Client: The target is a STAS-like domain-containing protein from Flavobacterium, with this sequence: MNVKMLSFGSSLSSRLKGREVFNIIKPDVLASDLLVLDFEGINLMTLSFGTELFDSLNYNGKENIEIINANQKIESIIKFCMTNLKPVLA

The starting design is an 89-residue minibinder: NDEEERRDVRRDARDALRFLESPEFRKFFGDDAREAYDEVLELLKKNIDKLSPSQLERISDAVDEFFNGASDGDYDELKEKFLEILGLQ

Backbone model:
Amino acid sequence: MNVKMLSFGSSLSSRLKGREVFNIIKPDVLASDLLVLDFEGINLMTLSFGTELFDSLNYNGKENIEIINANQKIESIIKFCMTNLKPVLA
Amino acid sequence: NDEEERRDVRRDARDALRFLESPEFRKFFGDDAREAYDEVLELLKKNIDKLSPSQLERISDAVDEFFNGASDGDYDELKEKFLEILGLQ
Repeated sequence: MNVKMLSFGSSLSSRLKGREVFNIIKPDVLASDLLVLDFEGINLMTLSFGTELFDSLNYNGKENIEIINANQKIESIIKFCMTNLKPVLA
Repeated sequence: NDEEERRDVRRDARDALRFLESPEFRKFFGDDAREAYDEVLELLKKNIDKLSPSQLERISDAVDEFFNGASDGDYDELKEKFLEILGLQ
């Protein structure tokens, strides 16, 4: 599954937007083994957007995520978000 | 769900403060300018449980603006913003 994040806008901000993006992609993400998030053309991503998106993916059991075309600042935010995931209850 | 949203806003502010101390942030802004805001950062951490949802959101926004901005990282501006959020300016 390849998701072009630019289809949601070039600036990815707010927790609400992160939740909306997850809800849009959720059926396809859960039906596939590998998720590729393509950040080509993304100029900005906030911590709250990233935290909500990656927590939602993790809570729903998505393990195989690949990030491509992210600029260095966006990569740093993603790394931070993936390091600080909410625990999933057993 | 207003209680879940309030907890999420507080968590976002805590994550923003943790991000300021992280290797991921330090990669772009270095340790040499950190002294400019260490005292204010400690005040924020000490008082974060007392802050309103609006203050917490402003903390997150200030960190996001600072990190994503085109600036050379004027830590004095970030410090002054935090003081304003705390009501100390």

Consultant: All the structures and binding effects we discuss are computed predictions, and none is a measurement.

Client: After F19Y in the first round, does the binder hold the target more or less avidly?

Consultant: Far less avidly, the prediction says. The binder's F19, on helix 1, rests against target L47 and F80, whereas the tyrosine version has no reliable placement on the target. Perhaps this greasy patch cannot accommodate a hydroxyl. The starting design remains the incumbent.

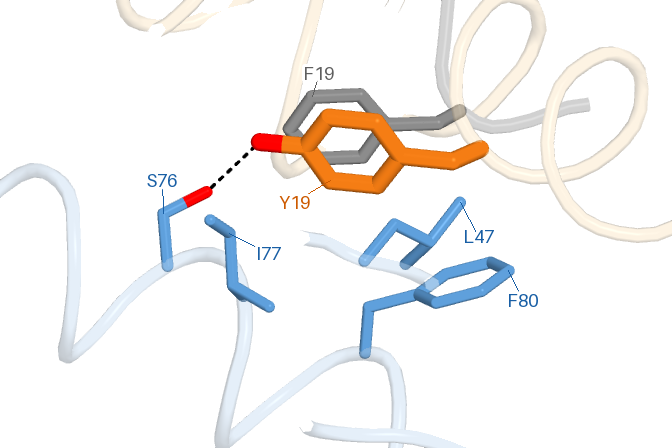
F19Y beside target L47, I77 and F80, with the old side chain gray, the new one orange and target residues blue. Only one of the repeated predictions is pictured each time, with dashes for its possible hydrogen bonds; the text follows the consensus of the predictions, so the two can differ.

Client: With N68Y, is binding tightened or loosened?

Consultant: Tightened, as modelled, so this becomes the incumbent. On helix 4, asparagine meets only target L44. Tyrosine lies against L44, M45 and K73 and hydrogen-bonds to the M45 backbone, while binder F19 picks up target I77. The larger ring probably covers surface that asparagine cannot reach.

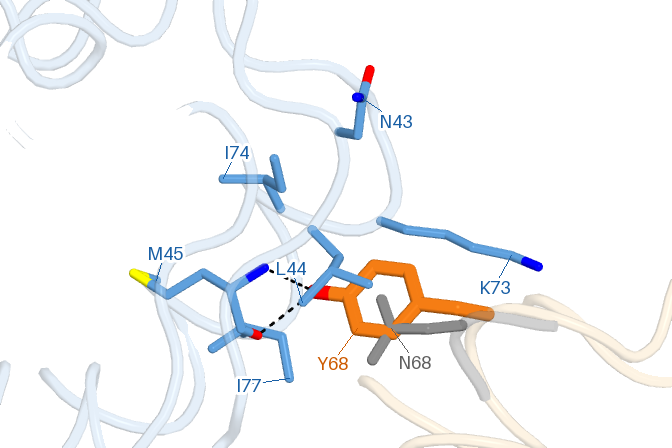
N68Y with target L44, M45, K73 and I77.

Client: Does F67H improve recognition of the target?

Consultant: No, predicted recognition is about the same, and F67 stays. Histidine preserves the packing against target K73 and I77 and the hydrogen bond from the binder's backbone to K73. It adds a bond to that lysine's backbone without evident benefit. Another flat ring seems an adequate substitute here.

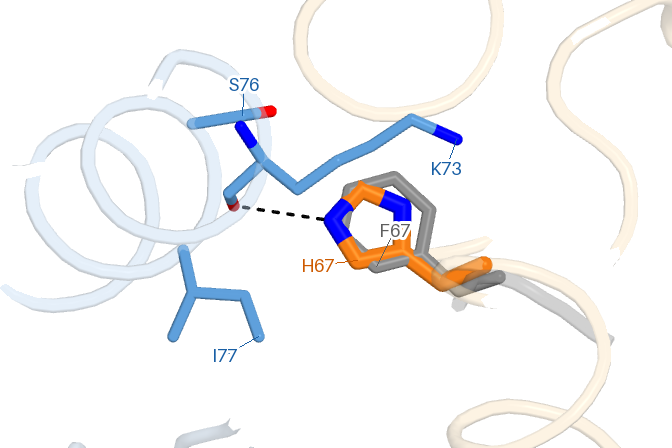
F67H with target K73, S76 and I77.

Client: How does V9A rank against the incumbent?

Consultant: Level in computed binding, so it is not adopted. Neither valine nor alanine at this helix 1 position keeps steady contact with the target. A salt bridge appears between binder E4 and target R19, but makes no apparent difference.

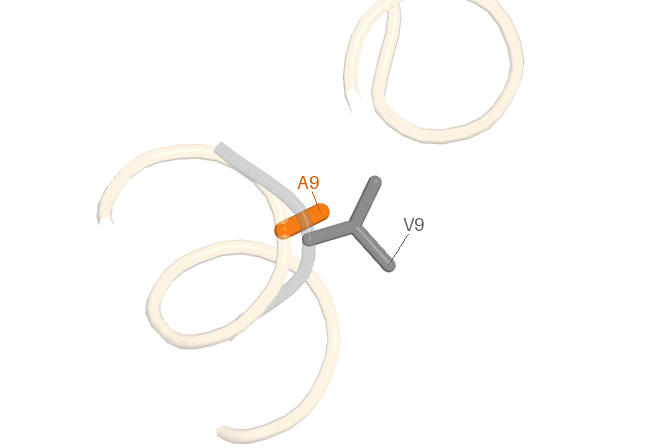
V9A, with no target residue near enough to draw.

Client: Is D12K+F67L harmful or helpful to the complex?

Consultant: Very harmful, by prediction, and both are dropped. Binder D12 forms a salt bridge with target R15, while lysine pairs with target E52 and D55 instead. Leucine at 67 keeps the backbone hydrogen bond but loses the ring's packing against target K73 and I77. Either mutation could be responsible, and new salt bridges evidently guarantee nothing.

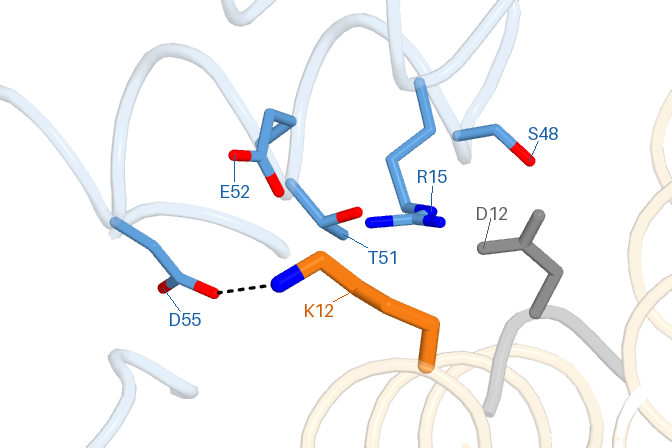
D12K with target R15, E52 and D55.

Client: Does E42K weaken or strengthen the binder's grip?

Consultant: Neither; the expected grip is essentially unchanged, and E42 stays. This helix 3 position has no lasting contact with the target in either form, which probably explains why reversing its charge matters so little.

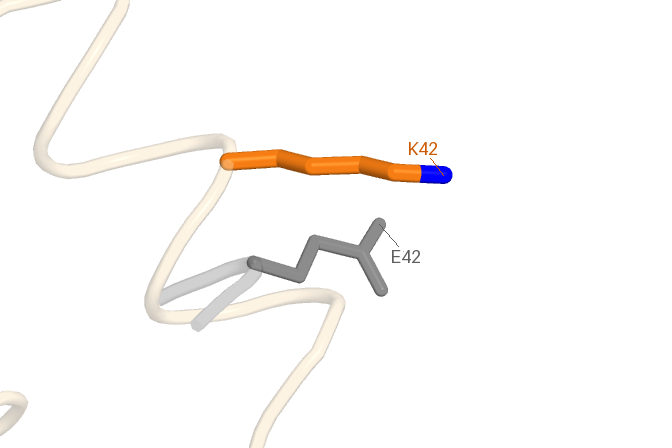
E42K, with no target residue within drawing range.

Client: After R18S+S22L, is binding more or less avid?

Consultant: Much less avid in the prediction, so the pair is discarded. Both binder positions, one in helix 1 and one in the following loop, touch target F80 before and after. Elsewhere, binder E24 leaves target S76 and pairs with K79, and binder D8 loses its bridge to target R19. Those shifts may contribute, but neither mutation can be singled out.

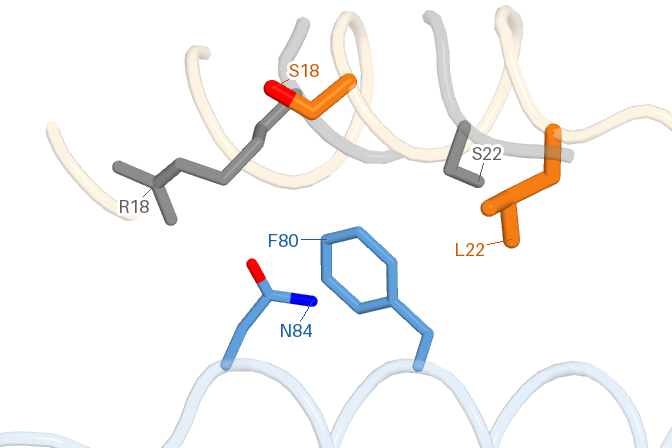
R18S+S22L with target F80 and N84.

Client: Does R18K tighten or loosen binding?

Consultant: Seemingly neither, as computed, and R18 stays. Lysine leans on target F80 as arginine does, and adds a hydrogen bond to target N84. Either long, positively charged side chain appears able to lie against that ring.

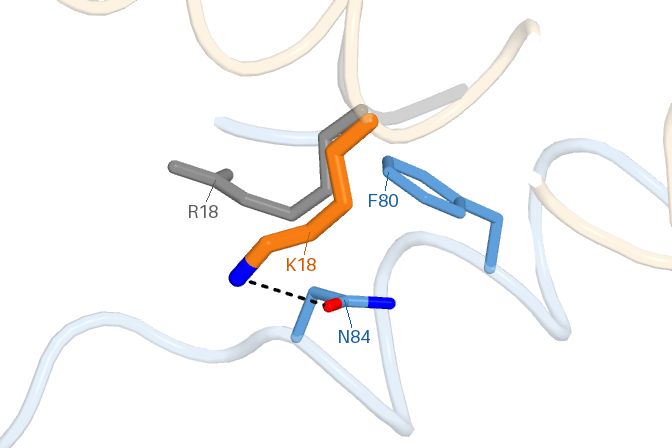
R18K with target F80 and N84.

Client: Does D8Y+Y68D confer better recognition?

Consultant: No, predicted recognition worsens greatly, and neither is kept. Tyrosine at binder position 8 still touches target R15 but cannot replace the salt bridge to R19. Aspartate at 68 only grazes target L44 and K73, losing the packing and hydrogen bond at M45. Both losses plausibly hurt, in unknown proportions.

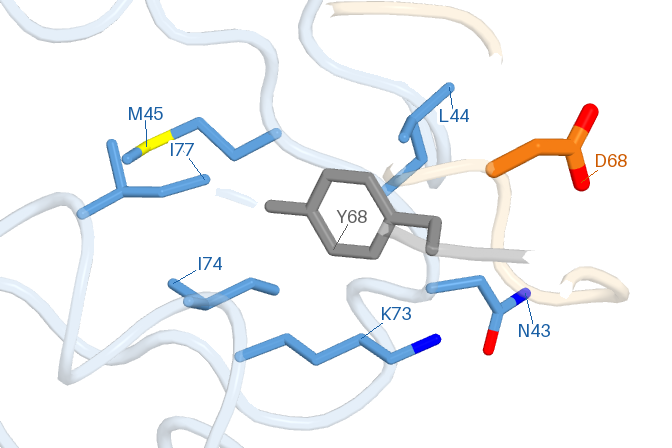
Y68D with target L44, M45 and K73.

Client: Where does D12F+F19L rank against the incumbent?

Consultant: Far below it in modelled binding, so it is set aside. The mutations remove the acid that pairs with target R15 and the ring that sits against target L47, I77 and F80. No trustworthy bound arrangement emerges, so there are no new contacts to show which matters more.

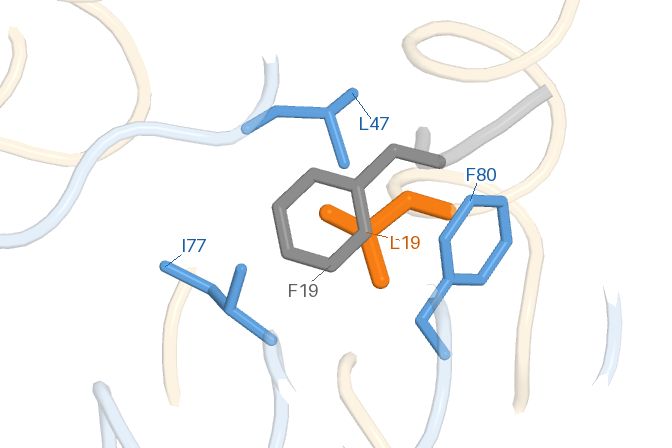
F19L with target L47, I77 and F80.

Client: Does F67M help or harm the complex?

Consultant: It is predicted to harm it, and F67 stays. Methionine retains the backbone hydrogen bond to target K73 and contact with I77, but no longer packs against K73. Binder D64 also loses its bond to the backbone of target L47. Since histidine alone is tolerated, a flat ring may fit here better than a flexible chain.

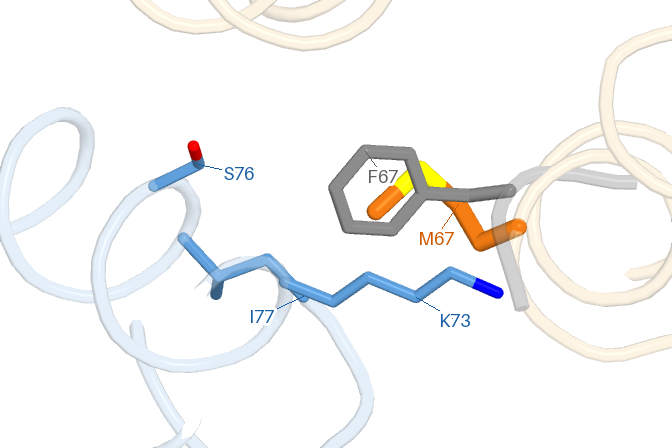
F67M with target K73, S76 and I77.

Client: Is the grip weaker or stronger with D15K?

Consultant: Stronger, by prediction, making this the new incumbent. The aspartate on helix 1 merely brushes the target. Lysine lies along target T51, forms a salt bridge with D55 and hydrogen-bonds to the N84 backbone. Binder R11 meanwhile switches from target D55 to E52. Length and positive charge probably both help, giving each of these acids a partner.

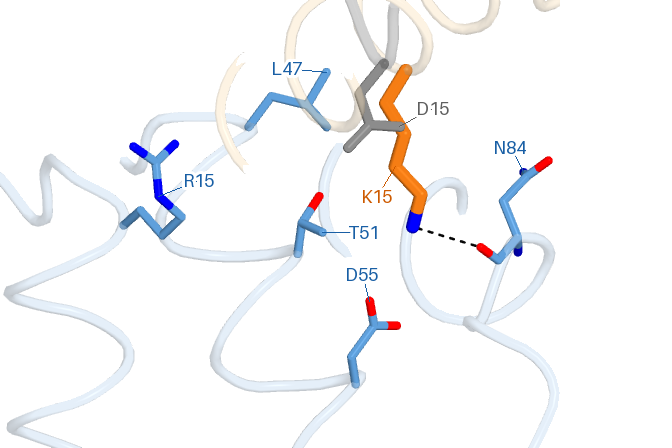
D15K with target T51, D55 and N84.

Client: After R11L+F67H, does the binder bind more or less avidly?

Consultant: Far less avidly, as modelled, and both are rejected. Leucine gives up binder R11's salt bridge to target E52, and histidine now only skims target I77. Histidine's earlier neutrality casts suspicion on R11L, but the incumbent has changed and histidine sits differently here, so the blame is uncertain.

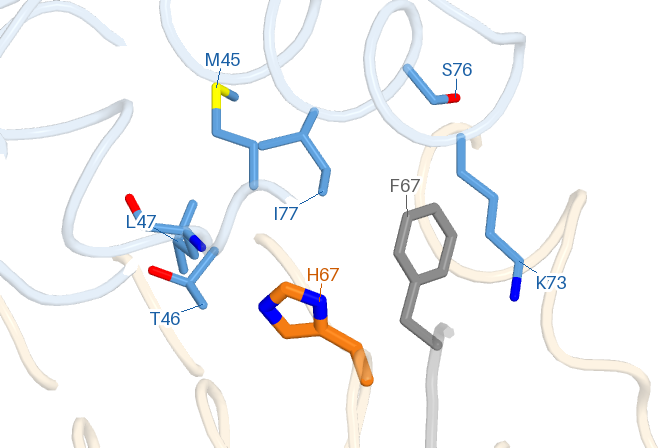
F67H with target M45, L47, K73 and I77.

Client: With Y68L, is binding tighter or looser?

Consultant: Looser, the prediction suggests, so Y68 stays. In the incumbent, tyrosine spans target L44, M45, K73 and I77 and bonds to the M45 backbone. Leucine reaches just L44 and T46, and its side chain cannot hydrogen-bond. Hydrophobicity alone seems insufficient at this position.

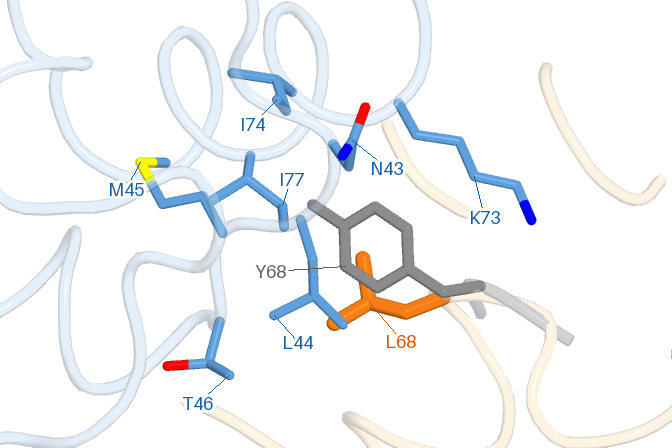
Y68L with target L44, M45, T46, K73 and I77.

Client: Is recognition improved by R11W+F19K?

Consultant: No, computed recognition is far worse, with no dependable placement on the target, and neither is retained. Tryptophan cannot form binder R11's salt bridge to target E52, and lysine puts a charge where F19 meets target L47, I77 and F80. Burying an unpaired charge is usually costly, though this round cannot separate the effects.

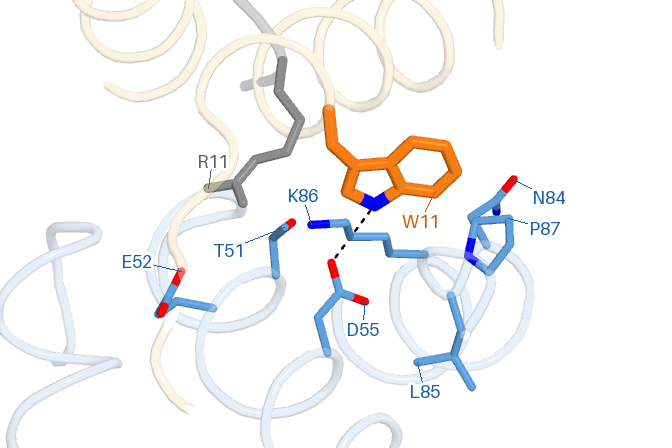
R11W with target E52, D55 and K86.

Client: How does R18K rank now that the incumbent carries K15?

Consultant: Level again in predicted binding, so R18 remains. Lysine keeps the contact with target F80, and both touches and hydrogen-bonds to target N84. Such a bond may gain little because it replaces bonds to water.

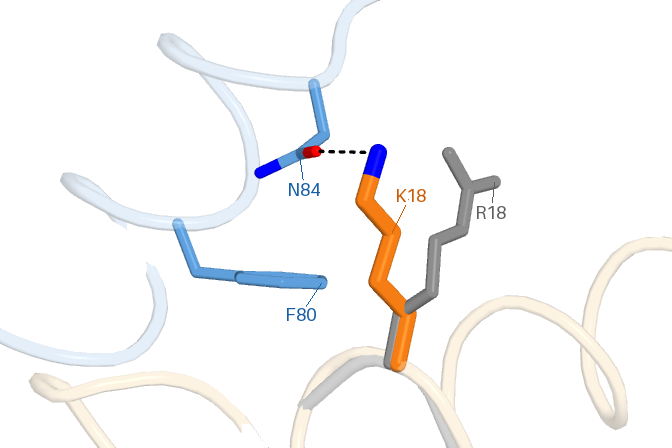
R18K beside target F80 and N84.

Client: Is V9A harmful or helpful on this incumbent?

Consultant: Roughly neutral, as computed, and V9 stays. Both side chains only graze target R15, which exchanges binder E5 for binder E57 as a salt-bridge partner. Position 9 seems too peripheral for this trimming to matter.

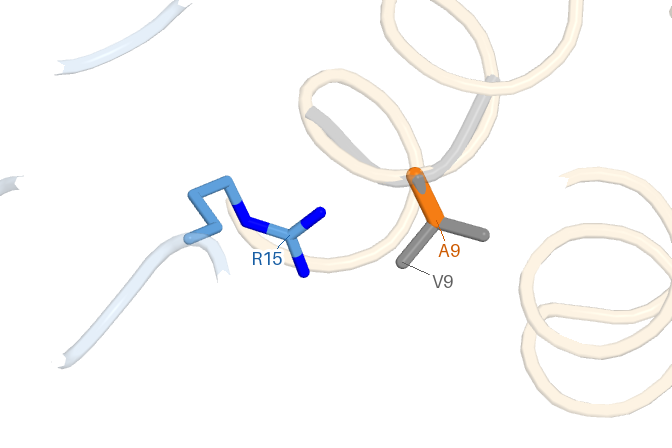
V9A with target R15.

Client: Does A16S+I59V weaken or strengthen the grip?

Consultant: It strengthens the predicted grip, and both mutations enter the incumbent. Binder position 16, on helix 1, scarcely reaches target L47 as alanine or serine, and position 59, on helix 4, has no steady target contact either way. The contacts do not explain the gain, and neither mutation can take the credit alone.

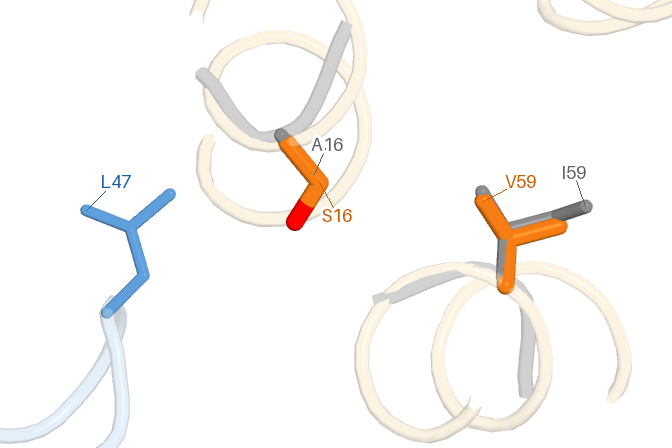
A16S+I59V with target L47.

Client: After E4R+K15D, is the target bound more or less avidly?

Consultant: Much less avidly, by prediction, so the incumbent stands. Arginine at binder position 4 brings a positive charge close to target R19. Returning to aspartate at 15 forfeits the salt bridge to target D55 and the bond to the N84 backbone, and binder R11 moves back from target E52 to D55. That fits the earlier benefit of D15K, though repulsion at position 4 may add to the damage.

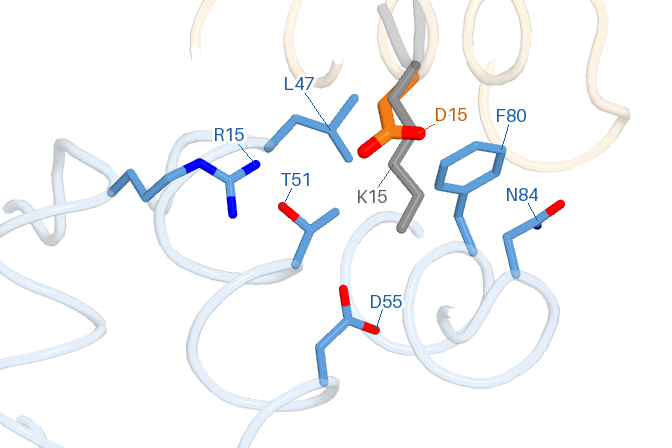
K15D with target T51, D55, F80 and N84.

Client: Which design is best overall, and what does this target want from a binder?

Consultant: The best carries D15K+A16S+I59V+N68Y and is predicted to bind far better than the start, with a confidently modelled interface. Its sequence is: NDEEERRDVRRDARKSLRFLESPEFRKFFGDDAREAYDEVLELLKKNIDKLSPSQLERVSDAVDEFFYGASDGDYDELKEKFLEILGLQ

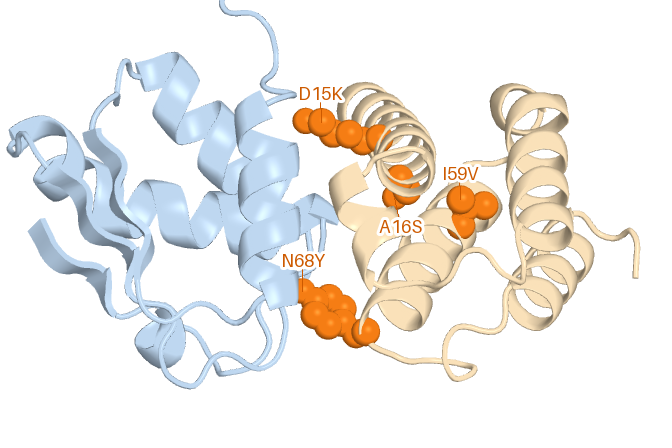
The final complex, with the target pale blue, the binder pale orange and the side chains that differ from the start as orange spheres.

The predictions favor aromatic rings against the target's hydrophobic surface. That means binder F19 against target L47, I77 and F80, a flat ring at binder position 67 against target K73 and I77, and binder Y68, which combines broad packing with a hydrogen bond to the target's M45 backbone.

They also favor matched charges along helix 1. Binder E5, D8 and D12 face the target's R15 and R19, while binder R11 and K15 pair with target E52 and D55, although only position 15 is tested alone among these. Arginine or lysine serves at binder position 18. Binder E24, F28 and D64 contribute contacts but are never varied, and S16 with V59 is favored only as a pair.

The predictions argue against tyrosine at 19, methionine at 67 and leucine at 68. Every paired mutation that removes binder D8, R11, D12, K15 or F19 also fares badly, as does R18S+S22L, so those residues are safest kept. The substitutions tried at positions 9 and 42 leave expected binding about where it is.